Nanobody substitutions against acyl carrier protein

Our target was an acyl carrier protein from Pseudomonadota: MNRVERERIVAFLRERILQRTGLPEARLDNDTPLTDLGIKSVDVVLISGEIEDHFDLEVDPVMMFEYRTVDAVADRLLVLLERA

The starting nanobody was: QVQLQESGGGLVQPGGSLRLSCSASGSTSSILLAGWYRQALGKQRELVANIRGEDDTRYIDSVKGRFTISRDNAKNMVYLQMNSLKPEDTAVYFCNALSSEDDDSWDFFFYWGQGTQVTVSS

The two are predicted to dock like this:
Amino acid sequence: MNRVERERIVAFLRERILQRTGLPEARLDNDTPLTDLGIKSVDVVLISGEIEDHFDLEVDPVMMFEYRTVDAVADRLLVLLERA
Amino acid sequence: QVQLQESGGGLVQPGGSLRLSCSASGSTSSILLAGWYRQALGKQRELVANIRGEDDTRYIDSVKGRFTISRDNAKNMVYLQMNSLKPEDTAVYFCNALSSEDDDSWDFFFYWGQGTQVTVSS
Repeated sequence: MNRVERERIVAFLRERILQRTGLPEARLDNDTPLTDLGIKSVDVVLISGEIEDHFDLEVDPVMMFEYRTVDAVADRLLVLLERA
Repeated sequence: QVQLQESGGGLVQPGGSLRLSCSASGSTSSILLAGWYRQALGKQRELVANIRGEDDTRYIDSVKGRFTISRDNAKNMVYLQMNSLKPEDTAVYFCNALSSEDDDSWDFFFYWGQGTQVTVSS
């Protein structure tokens, strides 16, 4: 189901972002621009690599910059996974 | 603004080794991702190896166990050690980098070198 798959993608993204940034969970809303959260440039690239490894996908190394929010990144990943 | 320059290419016999170097010069931008691509005559450019951050390395299957990517951040260098070379490794090898201005800047820039020829032939 796309809803359950989307929820799993969102949980993965949130966990990776929170782990690398040390942000409290309450600071990370799924529709907040990620540029507002002080995420380091290297972490953008490292998280994109973790996405590639986890989902067996190729993604733009600055995907979090292109899609701006957890929700938008998750929506993009659903598209990529459905086309794979 | 970063400029990339490859060196270390050349002619080598099958089974030989070469070490490619990629020197990054220019502004003090942080290199976040660096890689080596190759383009054989008549073929599309393909990824060979990359390194994310300091030590997150990845390789295509055909070079695993033979090639090693590494970097020296103090010297702004990226290396590709190529061992057990085969004729099918013959290509122009290109260095590629993704950088930003500082830790908090999401001003991401991609750079390419001019390429260095590697020829593996008896």

Each chain is numbered sequentially, without antibody numbering conventions. The structures were all modeled, so every effect on binding is a prediction and none is a measurement.

Let's begin with the site. The binder's CDR3 lay over a largely hydrophobic patch that included the target's I39, V44, P61, V62 and F65, and its backbone hydrogen-bonded to the target's S41. CDR1 reached the target's V42 and V45, while CDR2 faced the target's acidic E52 and D53. Substitutions were always in the binder, and each design was compared with the best so far, which I'll call the baseline.

Design 1. E101P and F108Y both fell in CDR3. E101 had no lasting target contact, while F108 rested against the target's S41, V44, V62 and F65. The pair was predicted to be neutral for binding and was not kept. P101 stayed uninvolved, and Y108 gave up S41 and V44 but hydrogen-bonded to the target's E66. Gains and losses may have canceled.

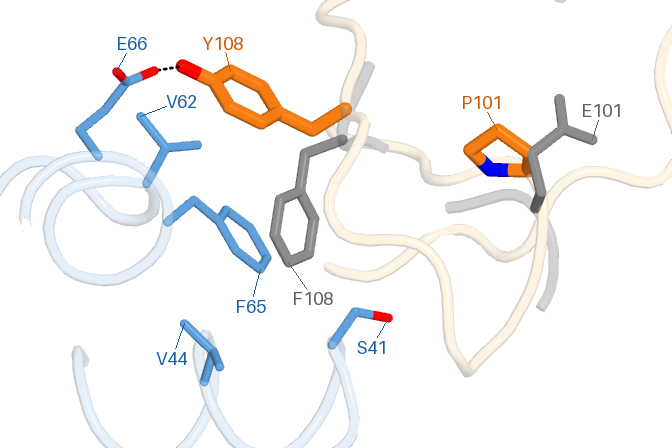
F108Y and E101P with target S41, V44, V62, F65 and E66, showing old side chains in gray, new ones in orange and target residues in blue. Each close-up shows one of several predicted models, with close polar atoms joined by dashes; the discussion ignores those that don't recur across predictions.

Design 2. L32F changed a CDR1 leucine touching the target's S41, V42 and V45, and D102E changed a CDR3 residue whose backbone bonded to S41. The prediction flagged an affinity loss. The binder shifted, F32 traded S41 for the target's L46, E102 lost its bond, and the binder's L98 left the target's P61 and V62. Either larger side chain could have displaced it.

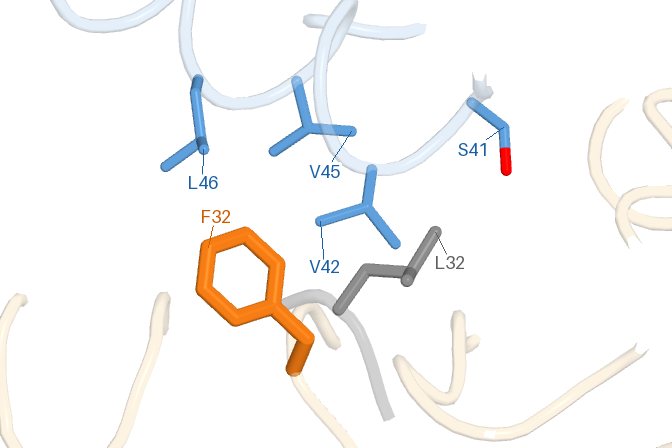
L32F with target S41, V42, V45 and L46.

Design 3. R58H replaced a CDR2 arginine that formed a salt bridge with the target's D53. The binder was expected to grip about as tightly as the baseline, which stayed in place. H58 found no stable partner, but the binder's R52 added hydrogen bonds to the target's S48 and V45 backbone, perhaps offsetting the lost bridge.

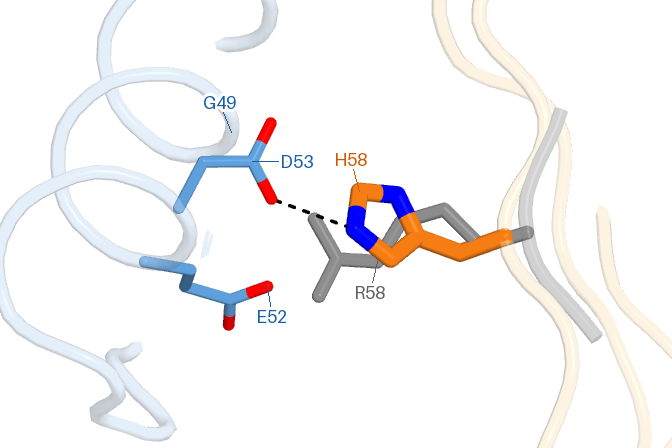
R58H with target G49, E52 and D53.

Design 4. R58K put lysine in place of that same arginine, the partner of the target's D53. It strengthened predicted binding and became the baseline. K58 bridged to the target's E52 instead, and the binder's R52 again bonded to S48 and V45. Histidine had brought those bonds too, so the advantage plausibly came from keeping a positive charge beside this acidic stretch.

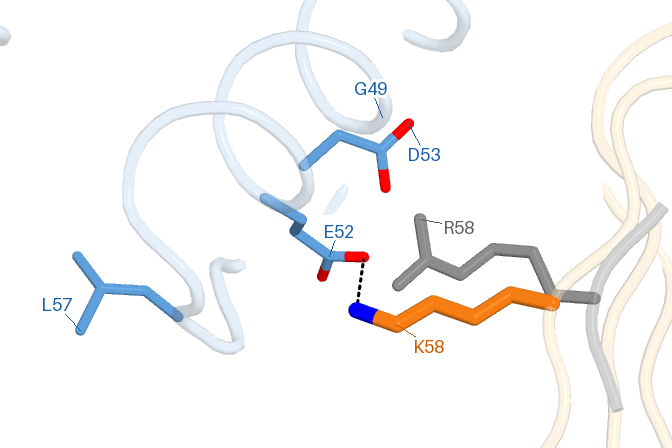
R58K with target G49, E52, D53 and L57.

Design 5. W106F changed a CDR3 tryptophan that lay against the target's L34, T35, I39, V44, M64 and F65 and hydrogen-bonded to the I39 backbone. The change seemed to hurt predicted binding badly. F106 retained only T35, I39 and F65. Phenylalanine is smaller and lacks the indole NH, and this baseline apparently could not absorb the loss of coverage and bonding.

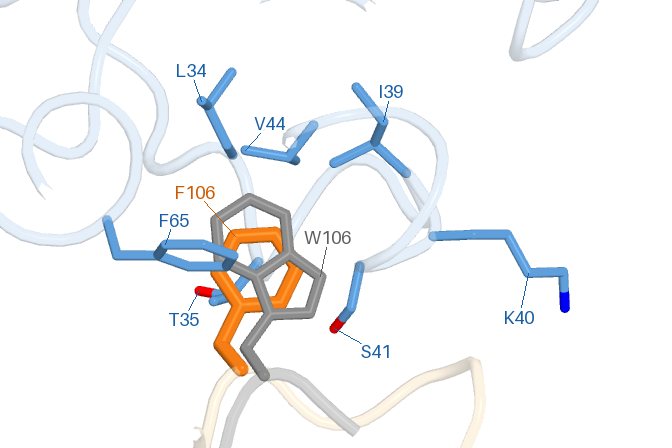
W106F with target L34, T35, I39, K40, S41, V44 and F65.

Design 6. D56E lengthened a CDR2 aspartate close to the target's similarly charged D53, and F108G removed the ring resting on the target's S41, V44, V62 and F65. Together they greatly harmed predicted binding. The complex could not be modeled reliably. Glycine could have left a cavity and loosened the loop, but glutamate also preserved the unfavorable charge.

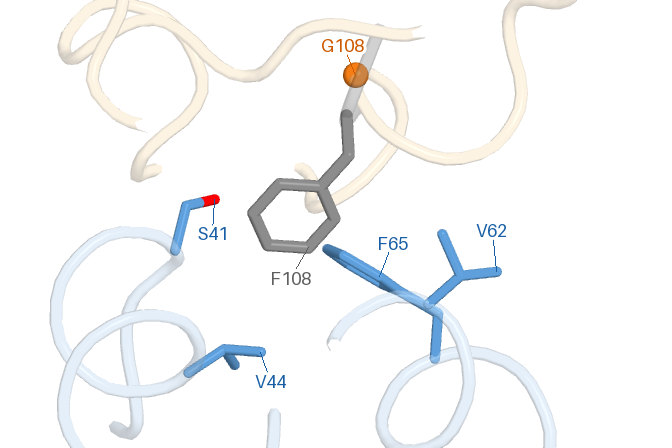
F108G with target S41, V44, V62 and F65.

Design 7. F108Y came alone this time, adding a hydroxyl to the ring that met the target's S41, V44, V62 and F65. The modeling pointed to an affinity loss. Y108 held V62 and F65 but lost S41 and V44, without the E66 bond seen in design 1. A hydroxyl with no partner probably suited this nonpolar patch poorly.

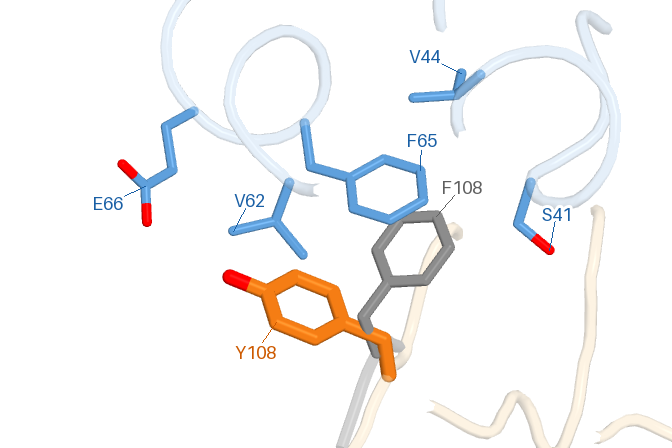
F108Y with target S41, V44, V62, F65 and E66.

Design 8. D103Y changed a CDR3 residue whose backbone bonded to the target's S41, and F108N replaced the ring beside the target's V44, V62 and F65. The binder was expected to hold on far more loosely than the baseline. No trustworthy arrangement emerged. A small polar amide seemed a poor match for those residues, though the tyrosine could also have disturbed the loop.

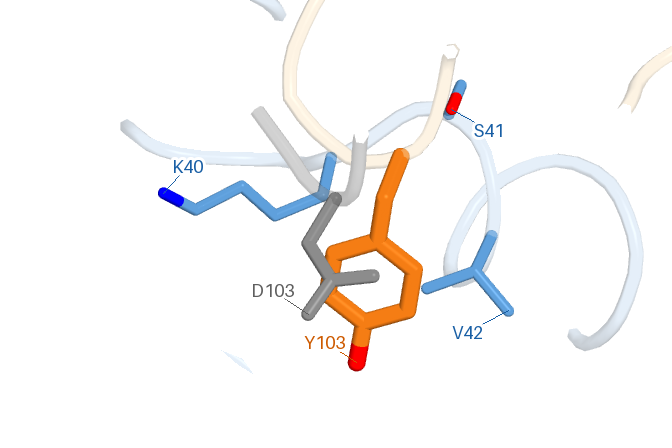
D103Y with target K40, S41 and V42.

Design 9. D56S removed the negative charge near the target's D53, and W106M replaced the tryptophan spanning the target's L34, I39, F65 and their neighbors. The pair weakened predicted binding. S56 made no lasting contact. M106 touched the target's I39, K40, S41, V44 and F65, but lost L34, T35, M64 and the hydrogen bond. That may have outweighed any relief from charge repulsion.

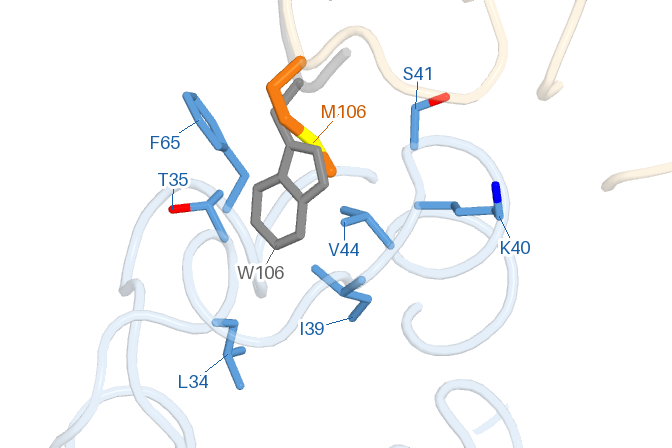
W106M with target L34, T35, I39, K40, S41, V44 and F65.

Design 10. R52V replaced a CDR2 arginine that ran along the target's V45, L46 and G49, bonded to S48 and the V45 backbone, and formed a salt bridge with E52. In the model, this seemed to do severe damage. The binder's placement became uncertain, presumably because valine offered neither the reach nor the charged, hydrogen-bonding tip.

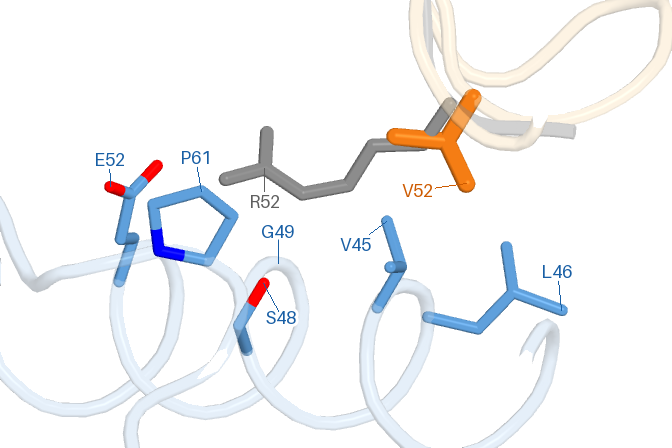
R52V, laid onto the baseline pose, with target V45, L46, S48, G49, E52 and P61.

Design 11. D102Y changed the CDR3 aspartate whose backbone bonded to the target's S41. It was predicted to hurt binding greatly. Y102 had no persistent target contact. Glutamate had also lost this bond in design 2, so aspartate may have helped shape the loop, although the contacts alone did not explain so large a drop.

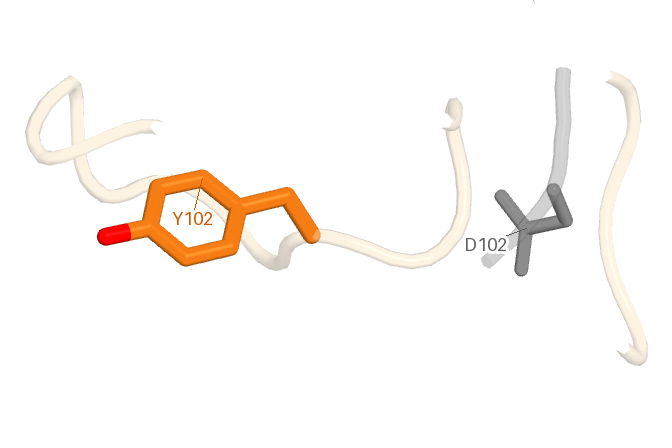
D102Y, with the old binder laid onto the new pose and no target residue close enough to draw.

Design 12. L32I altered the leucine against the target's S41, V42 and V45, and S100N enlarged a CDR3 serine that only grazed S41. The prediction signaled a large affinity loss. There was no dependable model of the complex. Both old residues sat by S41, where either isoleucine's earlier branching or asparagine's extra bulk might have fitted badly.

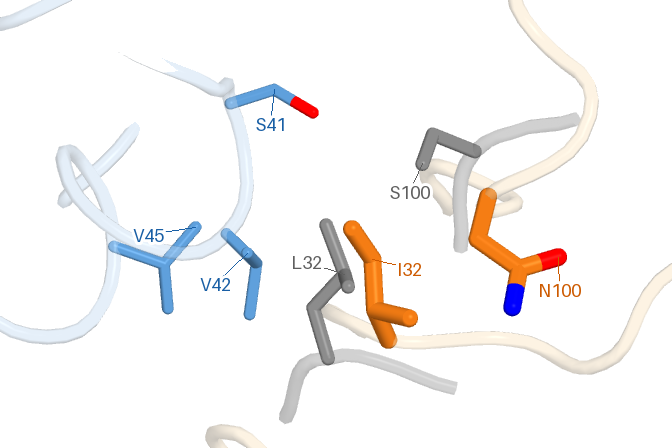
L32I and S100N with target S41, V42 and V45.

Design 13. L98M changed a CDR3 leucine touching the target's P61 and V62, and D103E lengthened the aspartate whose backbone bonded to the target's S41. The expected grip was looser than the baseline's. Yet M98 added the target's V45, and E103 gained a salt bridge to the target's K40 while retaining only part of the S41 bonding. The contacts gave no clear explanation.

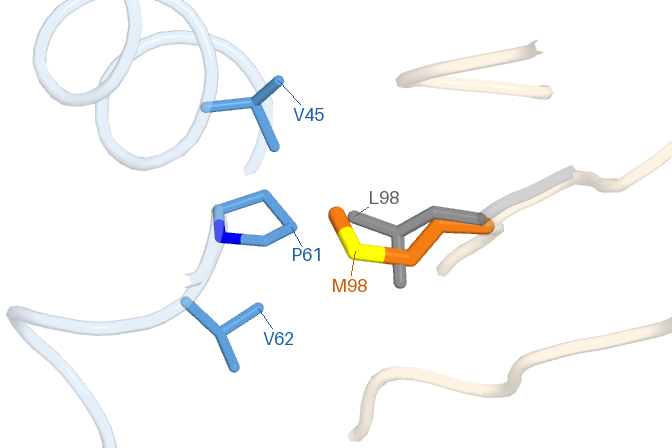
L98M with target V45, P61 and V62.

Design 14. L33I altered a CDR1 leucine resting on the target's P61, and F108K replaced the ring against the target's S41, V44, V62 and F65. They sharply weakened predicted binding, and the binder found no convincing position. Burying lysine's charge among nonpolar residues would be costly, though the isoleucine could have contributed.

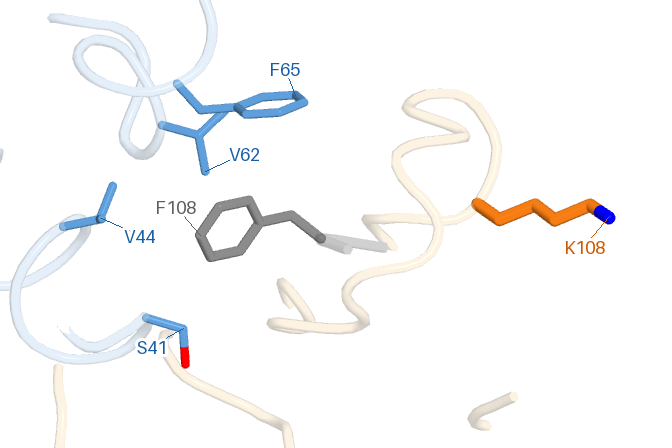
F108K, laid onto the baseline pose, with target S41, V44, V62 and F65.

Design 15. D102Y changed the aspartate bonded through its backbone to the target's S41, and W106Y replaced the tryptophan bonded to the target's I39. The combination seemed very damaging to predicted binding. Its geometry was too uncertain to interpret. D102Y alone had already fared badly, so this told us little about tyrosine at 106.

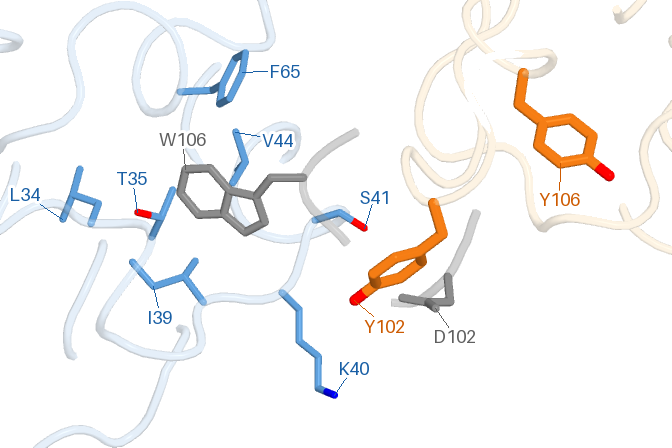
W106Y and D102Y, laid onto the baseline pose, with target L34, T35, I39, K40, S41, V44 and F65.

Design 16. L32S shortened the leucine against the target's S41, V42 and V45, and D104S removed a CDR3 salt bridge to the target's K40. Predicted binding suffered heavily, and no reliable complex formed in the model. Serine could replace neither the hydrophobic surface nor the charge, and either loss might have been responsible.

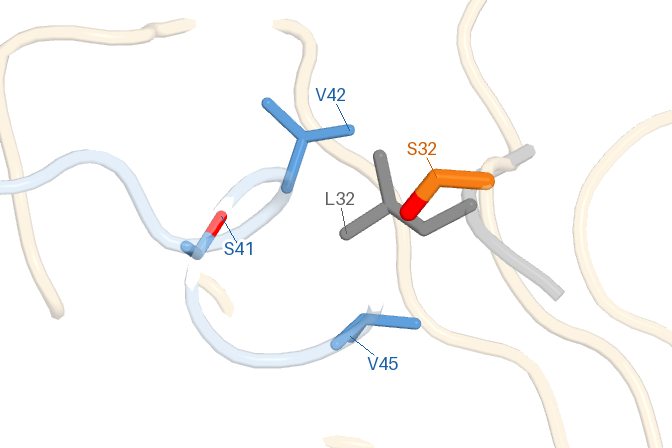
L32S with target S41, V42 and V45.

Design 17. D56Y replaced the aspartate near the target's D53, and D103E lengthened the one bonded through its backbone to the target's S41. The prediction flagged an affinity gain, and this became the baseline. Y56 lay along the target's L46, G49, E50 and D53, hydrogen-bonding to D53 and the G49 and E50 backbone. E103 reached the target's K40 and kept the S41 bonds. Exchanging repulsion for a snug, hydrogen-bonding ring plausibly helped, as could the added salt bridge, but neither substitution was tested alone.

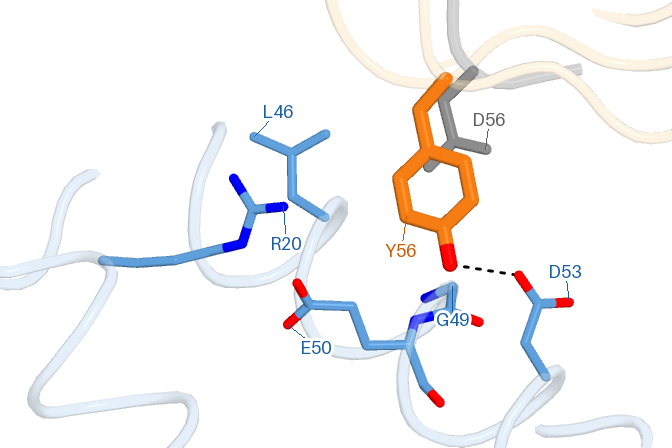
D56Y with target R20, L46, G49, E50 and D53.

Design 18. R52I replaced the arginine that touched the target's V45, L46 and G49 and made polar bonds to V45, S48 and E52. The binder was expected to grip far more loosely than the baseline. I52 kept only nonpolar contact with V45 and L46, and a new bridge from the binder's K58 to the target's D53 did not compensate. As with valine, hydrophobic bulk apparently could not stand in for arginine's polar tip.

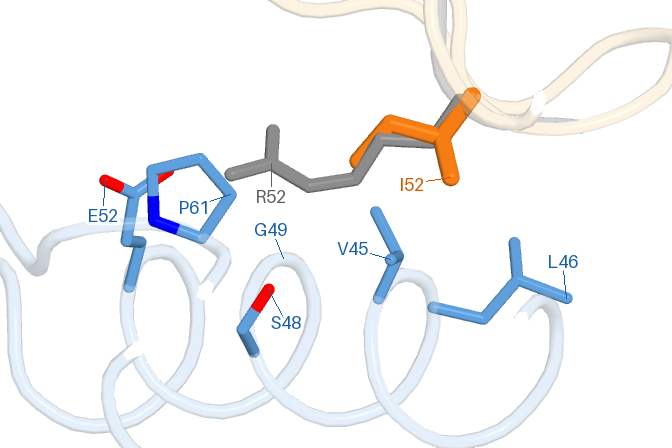
R52I with target V45, L46, S48, G49, E52 and P61.

Design 19. W106F returned on the newer baseline, where the tryptophan touched the target's L34, T35, I39, V44 and F65 and bonded to I39. It left predicted binding about as it was and was not kept. F106 lost L34, V44 and the bond but, unlike in design 5, picked up the target's K40 and S41. Those contacts, or support from the binder's Y56 and E103, may have made the smaller ring tolerable.

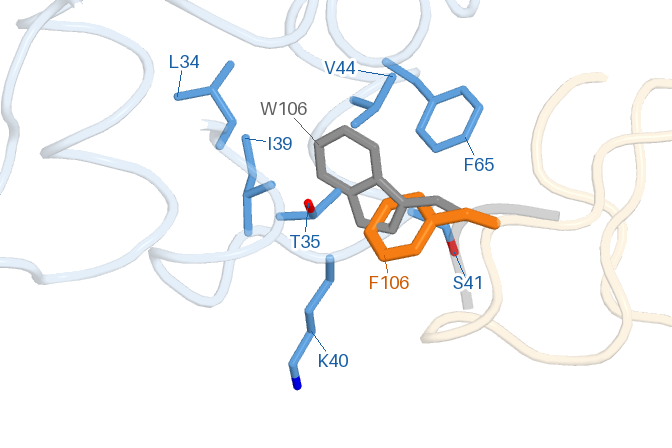
W106F with target L34, T35, I39, K40, S41, V44 and F65.

The best overall was design 17, carrying D56Y, R58K and D103E. It was predicted to bind far better than the starting nanobody, with a confidently modeled interface: QVQLQESGGGLVQPGGSLRLSCSASGSTSSILLAGWYRQALGKQRELVANIRGEDYTKYIDSVKGRFTISRDNAKNMVYLQMNSLKPEDTAVYFCNALSSEDEDSWDFFFYWGQGTQVTVSS

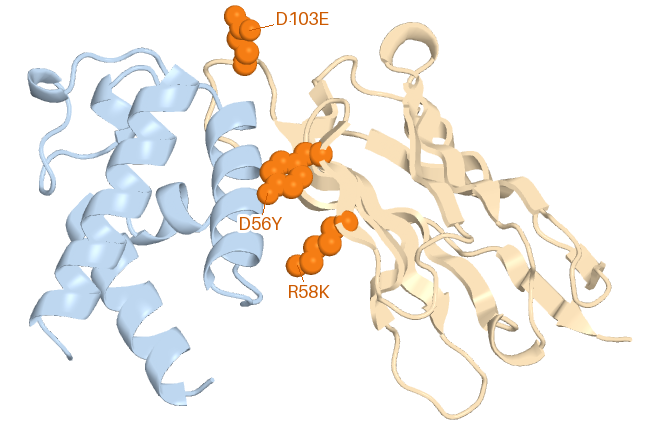
The final complex, with the target pale blue, the binder pale orange and the side chains that differ from the start as orange spheres.

So what did this target want? Over its hydrophobic patch, the predictions favored phenylalanine at binder position 108 and tryptophan at 106, although phenylalanine matched tryptophan on the final baseline. Leucines at 32, 33 and 98 covered the target's V42, V45, P61 and V62, and were best retained, though their replacements were tested only in pairs.

Along the target's acidic helix, the predictions favored arginine at binder position 52, lysine at 58 and, in combination with E103, tyrosine at 56. Around the target's K40 and S41, they favored a small serine at 100 and the binder's acidic D102, E103 and D104, which supplied backbone hydrogen bonds and salt bridges. They argued against short hydrophobic residues at 52, tyrosine at 102 and, less directly, small, polar or charged residues at 108.